# Substitutions in a nanobody designed against AdhR

The target is the HTH merR-type domain of the transcriptional regulator AdhR from Bacillus subtilis.

Target sequence: MNIAQVAKQFGLTAATLRYYERVGLIPPVKRKDSGIRDYDEEDIKWIEFIKCMRNAGLSIEALIEYTTL

Starting nanobody, numbered sequentially: EVQLVESGGGVVQPGRSLRLSCAASGFTISRYLMHWVRQAPGKGLEWIGNINVRARTSYNPSLKSLVTISRDDSTNTLYLQMNSLRAEDTAIYYCAREAAYYDSESDGLDTLDSWGKGTLVTVSS

Predicted structure:
């Protein structure tokens, strides 16, 4: 899936998804030869987890620690 | 003020290994998504991989077993380790910084706002 499709699916913005990746909230997303992001099933699971935990009230800082494991 | 300078390129024999360096100045490398990209003669740009703020890496699936990206935060330097080099790996290798903010619809290499001049790697017998 590309960044626009993922943003639509989760009700997020592309800017938010880029922020998640930049700060390490999710692992780096693989890209095609062209450099376009190619979200796989594992990436989608991470984004779903982050959204769920944010809805439960966990801070960005706490969630970054989880993604480093 | 932002500057990226690649080094370590040169002529190497097939099957050998080579480590490229990218010295960054004017910003803190560990605060950005940093990328390696290459361009073979007569071809388009090819994304190699990146490293995030937490030092997690992602690679182009076609290159994943051949390359390793790392960085040294104390020297503000990005590295690309390449193994089992082939003639098709002959290219100019660039390091690049991804913009902290970009148009919400944009993706791909256009999100890279600062590039080095590149270092040439020639794999020749």
């Amino acid at each position: 899936m590309n960044i626009a499709q993922v943003a639509k699916q989760f009700g997020l913005t592309a800017a938010t998804l880029r922020y998640y990746e930049r700060v390490g909230l999710i692992p780096p997303v693989k890209r095609k030869d062209s450099g376009i992001r190619d979200y796989d099933e594992e990436d989608i699971k991470w984004i779903e987890f982050i959204k769920c935990m944010r809805n439960a009230g966990l801070s960005i800082e706490a969630l970054i620690e989880y993604t480093t494991l | 003020e932002v500057q990226l300078v690649e080094s370590g390129g040169g002529v190497v024999q097939p099957g050998r290994s080579l480590r490229l360096s990218c010295a960054a100045s004017g910003f803190t490398i560990s605060r950005y998504l940093m990328h390696w990209v290459r361009q073979a003669p007569g071809k388009g740009l090819e994304w190699i991989g990146n490293i995030n703020v937490r030092a997690r890496t992602s690679y182009n699936p076609s290159l994943k077993s051949l390359v390793t990206i790392s960085r040294d935060d104390s020297t503000n330097t990005l590295y690309l380790q390449m193994n089992s080099l082939r003639a098709e790996d002959t290219a100019i290798y660039y390091c690049a910084r991804e913009a902290a903010y970009y148009d919400s619809e944009s993706d791909g290499l256009d999100t890279l706002d600062s590039w080095g001049k590149g270092t040439l790697v020639t794999v020749s017998s």

All structures and changes in binding are computed predictions, and none has been checked by experiment.

## 1. Leu33Lys

Leu33Lys, in CDR1, is predicted to bind worse than the starting nanobody, which remains the template, the best design so far. Leu33 rests against target Glu21. Lysine could in principle pair with that acid, but the design has no reliable binding pose, so the cause is unclear.

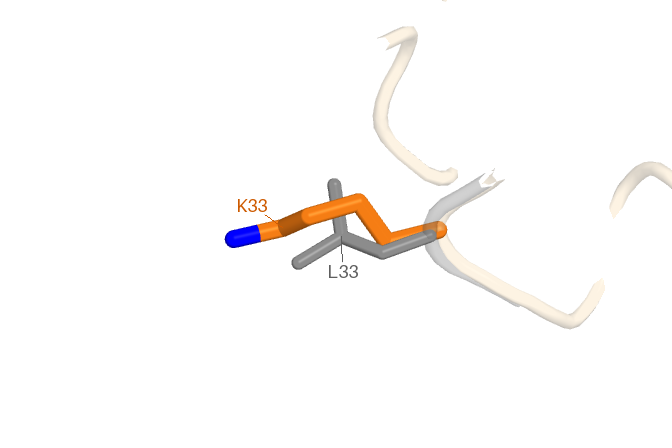
Leu33Lys with the old binder laid onto the new pose, the old side chain gray and the new orange; target residues, blue elsewhere, are too distant to appear. The close-ups each come from a single predicted structure, whose polar contacts are dashed; the discussion ignores those that don't recur across predictions.

## 2. Asn52His/Glu98Asp

Asn52His/Glu98Asp leaves computed binding about level and is not kept. His52 retains the contact with target Pro28 and adds hydrogen bonds to the target backbone at Glu21, Arg22 and Gly24. Glu98 forms salt bridges with target Arg31 and Arg37, whereas the shorter aspartate reaches only Arg31. Gain and loss may cancel.

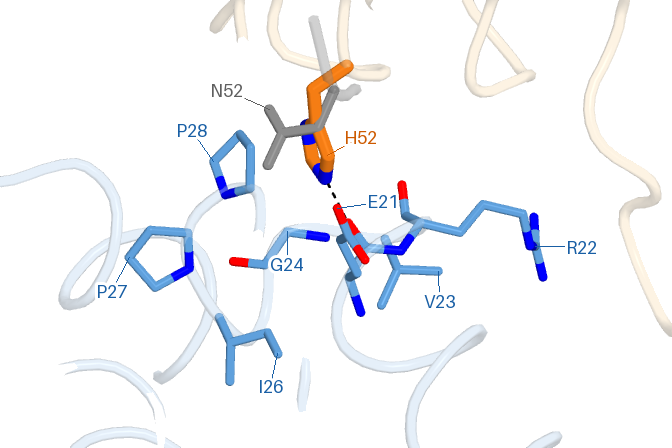
Asn52His beside target Glu21, Arg22, Gly24 and Pro28.

## 3. Glu98Val/Asp107Trp

Glu98Val/Asp107Trp is disfavored by the calculation. In the template, both CDR3 acids pair with target Arg37, and Glu98 also with target Arg31. The new design cannot be placed with confidence, plausibly because hydrophobic side chains cannot replace these salt bridges.

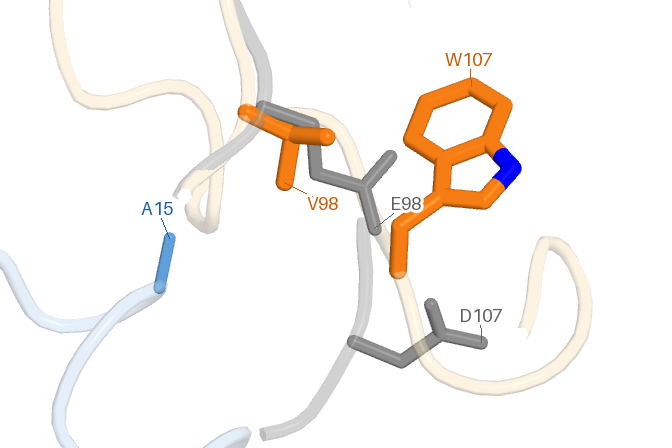
Glu98Val/Asp107Trp with target Ala15, the old binder laid onto the new pose.

## 4. Arg31Asp

Arg31Asp, in the binder's CDR1, comes out roughly even in the prediction, and the template stands. Either residue only grazes target Arg22, which may explain why reversing the charge matters so little.

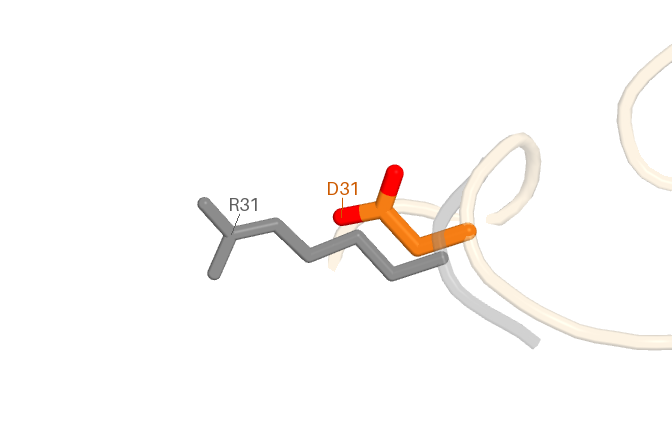
Binder Arg31Asp, with no target residue near enough to show.

## 5. Leu33Ser

Leu33Ser is predicted to bind about as well as the template and is not retained. The small serine gives up leucine's packing against target Glu21, while binder Trp47 and Arg54 pick up contacts. Leucine therefore seems to contribute little here.

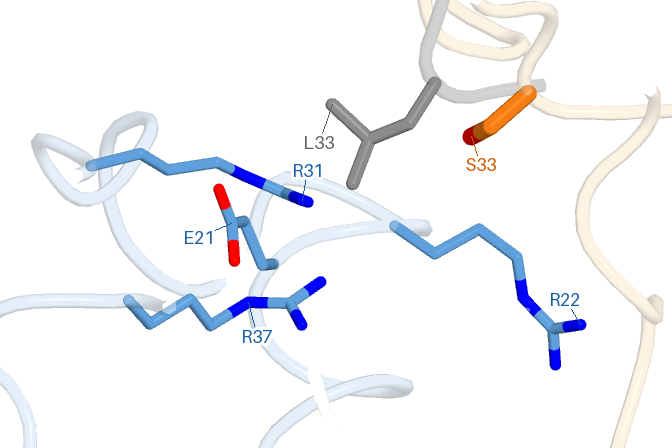
Leu33Ser with target Glu21, Arg22, Arg31 and Arg37.

## 6. Thr57Val

With Thr57Val, computed binding is essentially unchanged, and the template stays. The substitution exchanges a hydroxyl for a methyl group in CDR2. Both side chains merely brush target Pro28, so polarity here probably matters little.

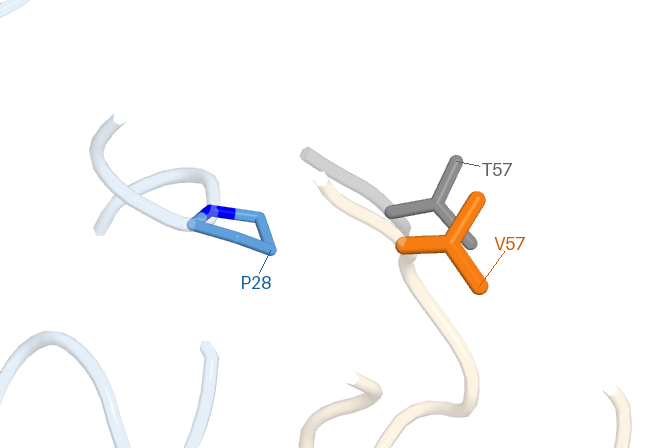
Thr57Val near target Pro28.

## 7. Asn52Ile/Arg54Phe

The calculation has no clear preference for Asn52Ile/Arg54Phe, which is set aside. Ile52 lies against target Pro28 as asparagine does. Phe54 keeps arginine's contacts with target Ile64 and Thr68, but not Gly24. The more hydrophobic pair appears to cover much the same surface.

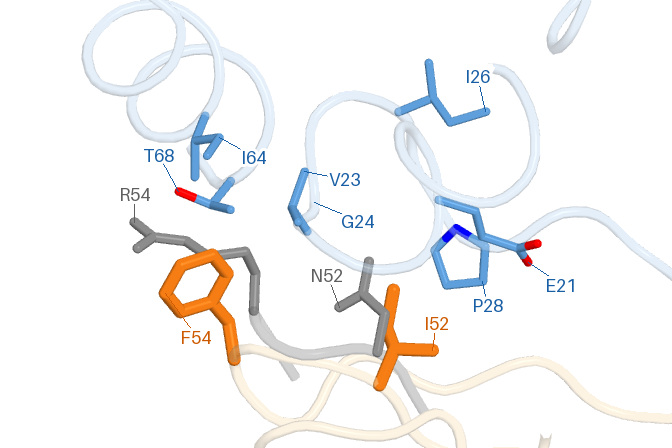
Asn52Ile/Arg54Phe with target Gly24, Pro28, Ile64 and Thr68.

## 8. Leu33Tyr

Leu33Tyr is predicted to bind better and becomes the template. Packing moves from target Glu21 to Arg22, and the binder's Glu46 no longer sits near the like-charged target Asp33. An aromatic ring suits the flat, charged end of arginine, so both the new contact and reduced repulsion may help.

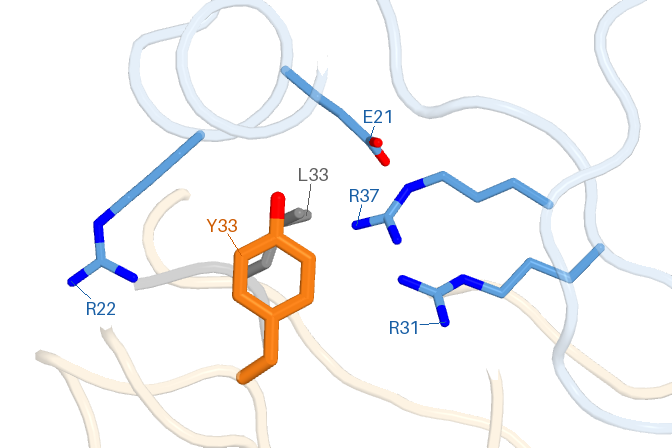
Leu33Tyr with target Glu21, Arg22, Arg31 and Arg37.

## 9. Arg31Lys/Glu105Pro

Arg31Lys/Glu105Pro probably comes out behind in the prediction and is not kept. Binder residue 31 preserves its backbone hydrogen bond to target Arg22. Glu105 packs against target Ala4 and Ala14, which proline only skims. That loss, or a stiffer CDR3, could be responsible, although the substitutions are not tested separately.

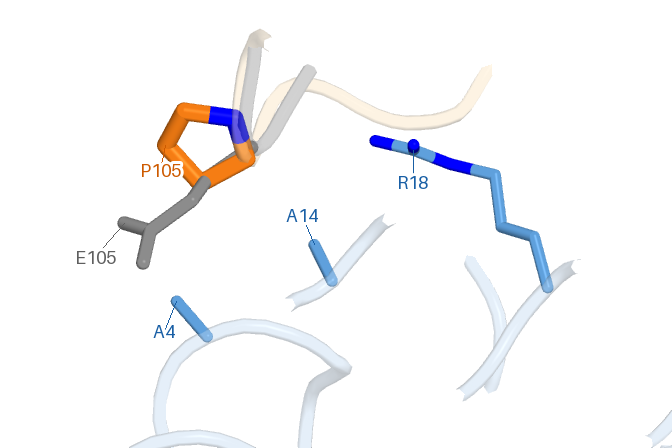
Glu105Pro with target Ala4, Ala14 and Arg18.

## 10. Arg54His/Arg56Tyr

Computed binding goes up with Arg54His/Arg56Tyr, and both are carried forward. Position 54 trades packing against target Gly24 for a hydrogen bond to the backbone of target Arg22. Tyr56 takes over the contact with target Pro28. Aromatic rings pack well against proline, and shedding positive charge may suit this arginine-rich site, but neither substitution can be credited alone.

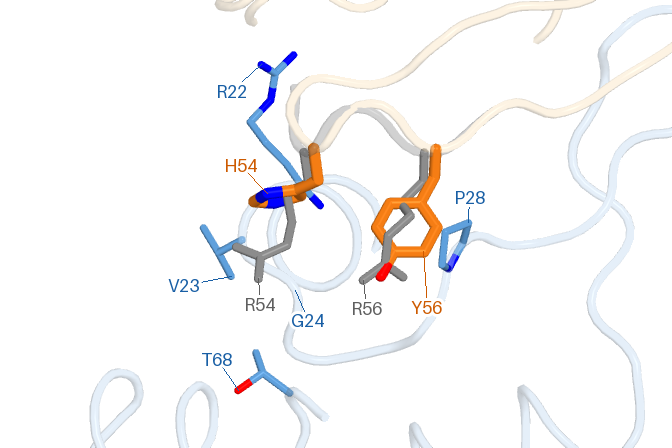
Arg54His/Arg56Tyr with target Arg22, Gly24 and Pro28.

## 11. Thr111Ser

Thr111Ser is favored by the calculation and joins the template. Neither residue makes a lasting contact with the target, so direct interactions do not explain the result. Binder Tyr101 gains packing against target Arg22, perhaps because CDR3 settles differently.

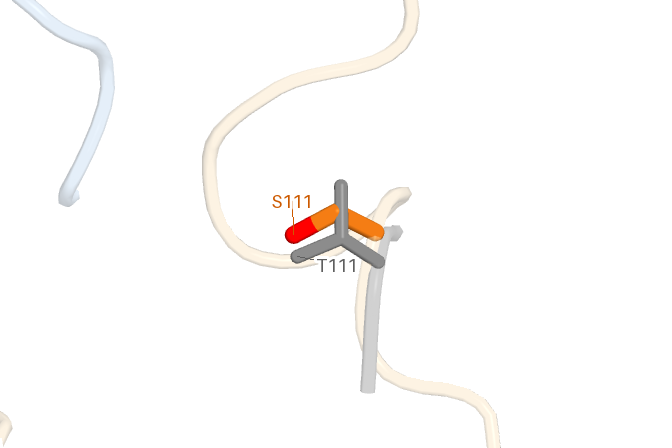
Thr111Ser, with no target residue near enough to show.

## 12. Tyr102Glu

Tyr102Glu comes out ahead in the prediction and is adopted. Tyr102 meets target Arg18 through packing and a backbone hydrogen bond, whereas glutamate has no persistent target contact. Arg18 instead gains a salt bridge with binder Glu98, a hydrogen bond to the Ala99 backbone and packing with Tyr101. The benefit seems to come from CDR3 rearranging around this arginine.

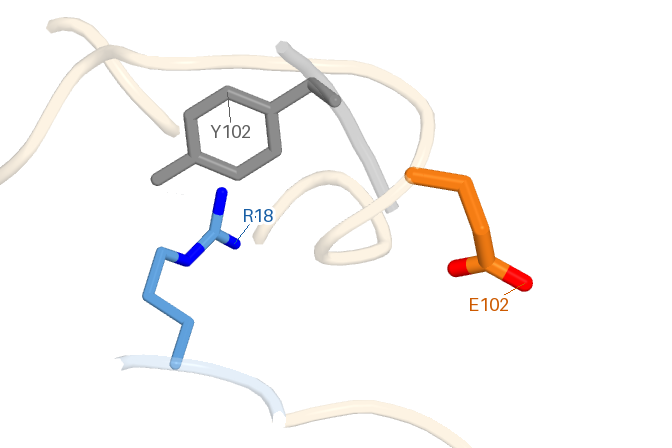
Tyr102Glu near target Arg18.

## 13. Ala55Gly/Gly108Asp

Ala55Gly/Gly108Asp is predicted to bind far worse. Ala55 has no stable target contact, while Gly108 lightly touches target Ser34, Gly35 and Ile36. Aspartate might crowd that loop, or glycine might loosen CDR2, but without a dependable pose the possibilities cannot be separated.

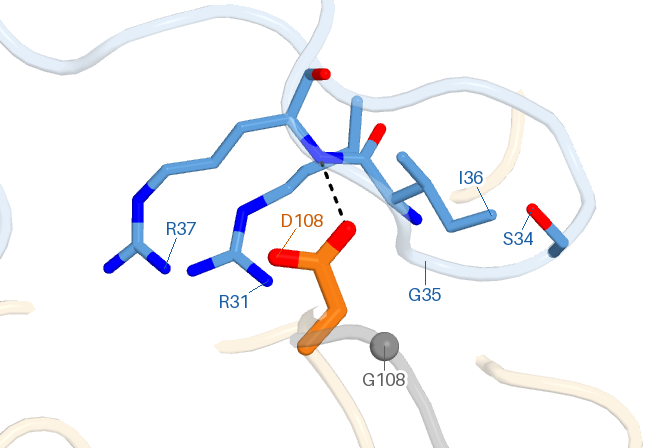
Gly108Asp with target Arg31, Ser34, Gly35, Ile36 and Arg37.

## 14. Tyr33Leu

Computed binding goes down sharply with Tyr33Leu, so tyrosine stays. The reversion removes the ring that lies against target Arg22 and leaves no reliable pose. Leucine is tolerated in the starting nanobody, which suggests that the interface has since come to depend on tyrosine.

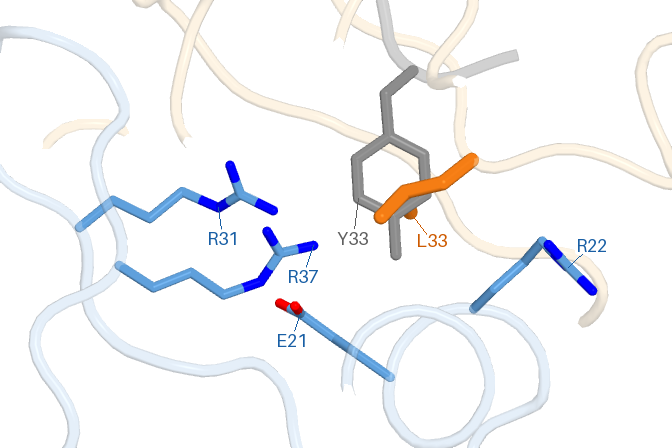
Tyr33Leu with target Glu21, Arg22, Arg31 and Arg37.

## 15. Ser106Tyr/Asp107Trp

The calculation strongly disfavors Ser106Tyr/Asp107Trp. Ser106 hardly reaches target Arg18, but Asp107 forms salt bridges with target Arg31 and Arg37, bonds to the Arg37 backbone and contacts target Ile3 and Ile36. The bulky pair yields no convincing complex. Loss of the acid is a likely cause, though again it is not isolated.

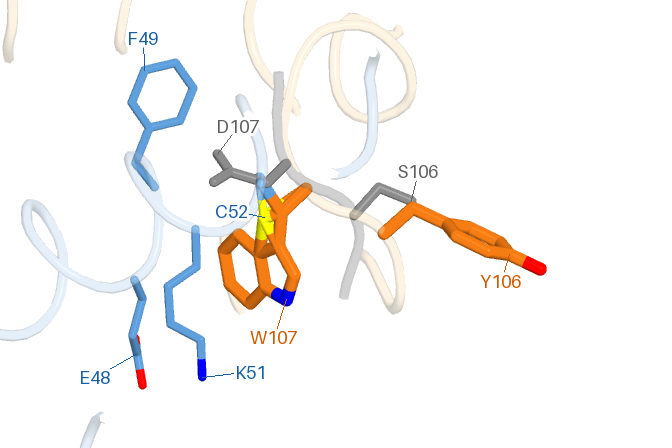
Ser106Tyr/Asp107Trp with target Glu48, Phe49, Lys51 and Cys52, the old binder laid onto the new pose.

## 16. Glu105Asp

Glu105Asp makes little difference to predicted binding, and the template keeps glutamate. Glu105 hydrogen-bonds to the backbone of target Ala14 and Ala15, which the shorter aspartate scarcely touches. Those bonds may be dispensable, or offset by a new one between binder Ser62 and target Asp33.

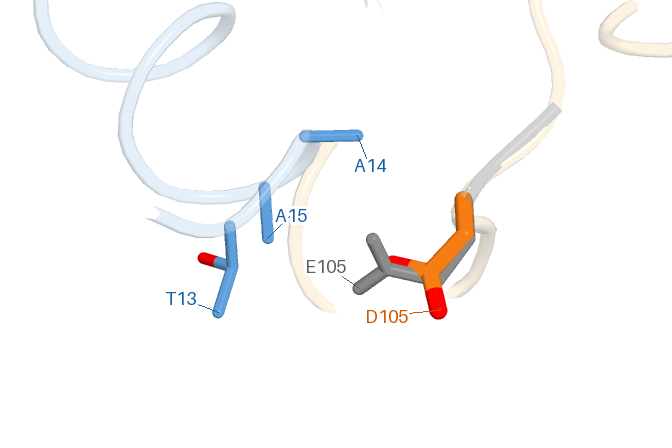
Glu105Asp with target Thr13, Ala14 and Ala15.

## 17. His35Tyr

His35Tyr falls far behind in the prediction. His35 makes only glancing contact with target Arg31, and tyrosine extends to form a hydrogen bond with it. However, binder Arg31 and His54 lose their hydrogen bonds with target Arg22. The larger ring may shift the interface at a cost that the new contacts do not repay.

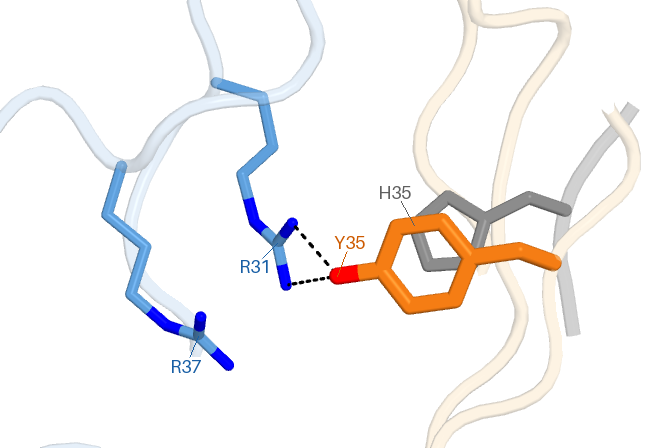
His35Tyr with target Arg31 and Arg37.

## 18. Val53Trp/His54Leu

Val53Trp/His54Leu is predicted to bind better and becomes the template. Trp53 lies against target Arg22 as valine does, while Leu54 gives up histidine's hydrogen bond to that residue's backbone and finds no steady partner. Binder Tyr33 gains packing and a hydrogen bond with target Glu21. A broad indole against arginine may help, but its share of the gain is unknown.

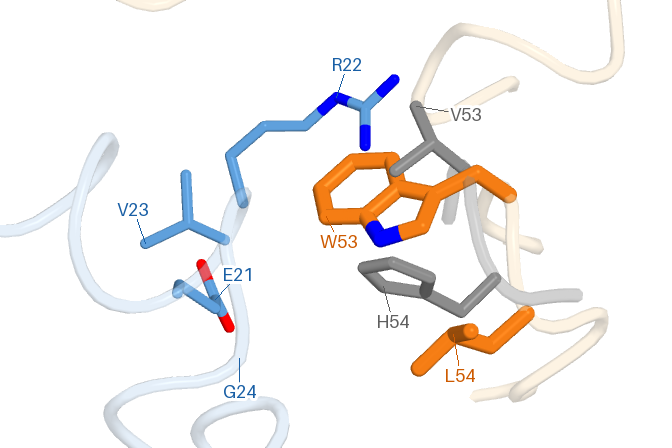
Val53Trp/His54Leu with target Glu21, Arg22, Val23 and Gly24.

## 19. Glu98Trp/Ser104Glu

With Glu98Trp/Ser104Glu, computed binding drops steeply, and the template is retained. Glu98 pairs with target Arg18, Arg31 and Arg37, and the Ser104 backbone bonds to target Arg18. No trustworthy pose emerges. Losing the acid shared by these arginines is a plausible cause, although Ser104Glu may contribute.

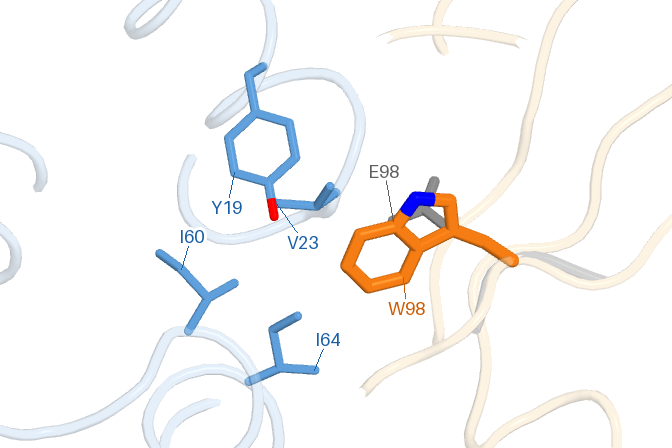
Glu98Trp with target Tyr19, Val23, Ile60 and Ile64, the old binder laid onto the new pose.

## Final design and target preferences

Design 18 is the best overall and is predicted to bind far better than the starting nanobody, with moderate confidence in its modelled interface. It carries Leu33Tyr/Val53Trp/Arg54Leu/Arg56Tyr/Tyr102Glu/Thr111Ser.

Final sequence: EVQLVESGGGVVQPGRSLRLSCAASGFTISRYYMHWVRQAPGKGLEWIGNINWLAYTSYNPSLKSLVTISRDDSTNTLYLQMNSLRAEDTAIYYCAREAAYEDSESDGLDSLDSWGKGTLVTVSS

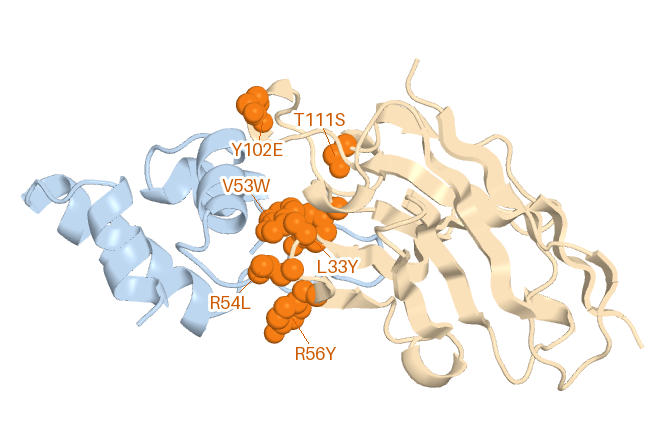
The final complex, with the target pale blue, the binder pale orange and side chains that differ from the start as orange spheres.

The predictions favor a binder that meets the target's arginines with acids and aromatic rings. In CDR3, Glu98 pairs with target Arg18, Arg31 and Arg37, Asp107 engages target Arg37, and Tyr101 covers target Arg18, Tyr19 and Arg22. Binder Tyr33, Trp53 and Tyr56 lie against target Glu21, Arg22 and Pro28, respectively, although only Tyr33 is supported by single substitutions. Framework Trp47, Asn60 and Pro61 add packing and a hydrogen bond at the target loop around Asp33.

The calculation tolerates the substitutions tried at binder positions 52 and 57, as well as aspartate at 31 or 105. It disfavors lysine or a return to leucine at 33, tyrosine at 35, the Ala55Gly/Gly108Asp pair, and every design that replaces Glu98 or Asp107 with a hydrophobic residue.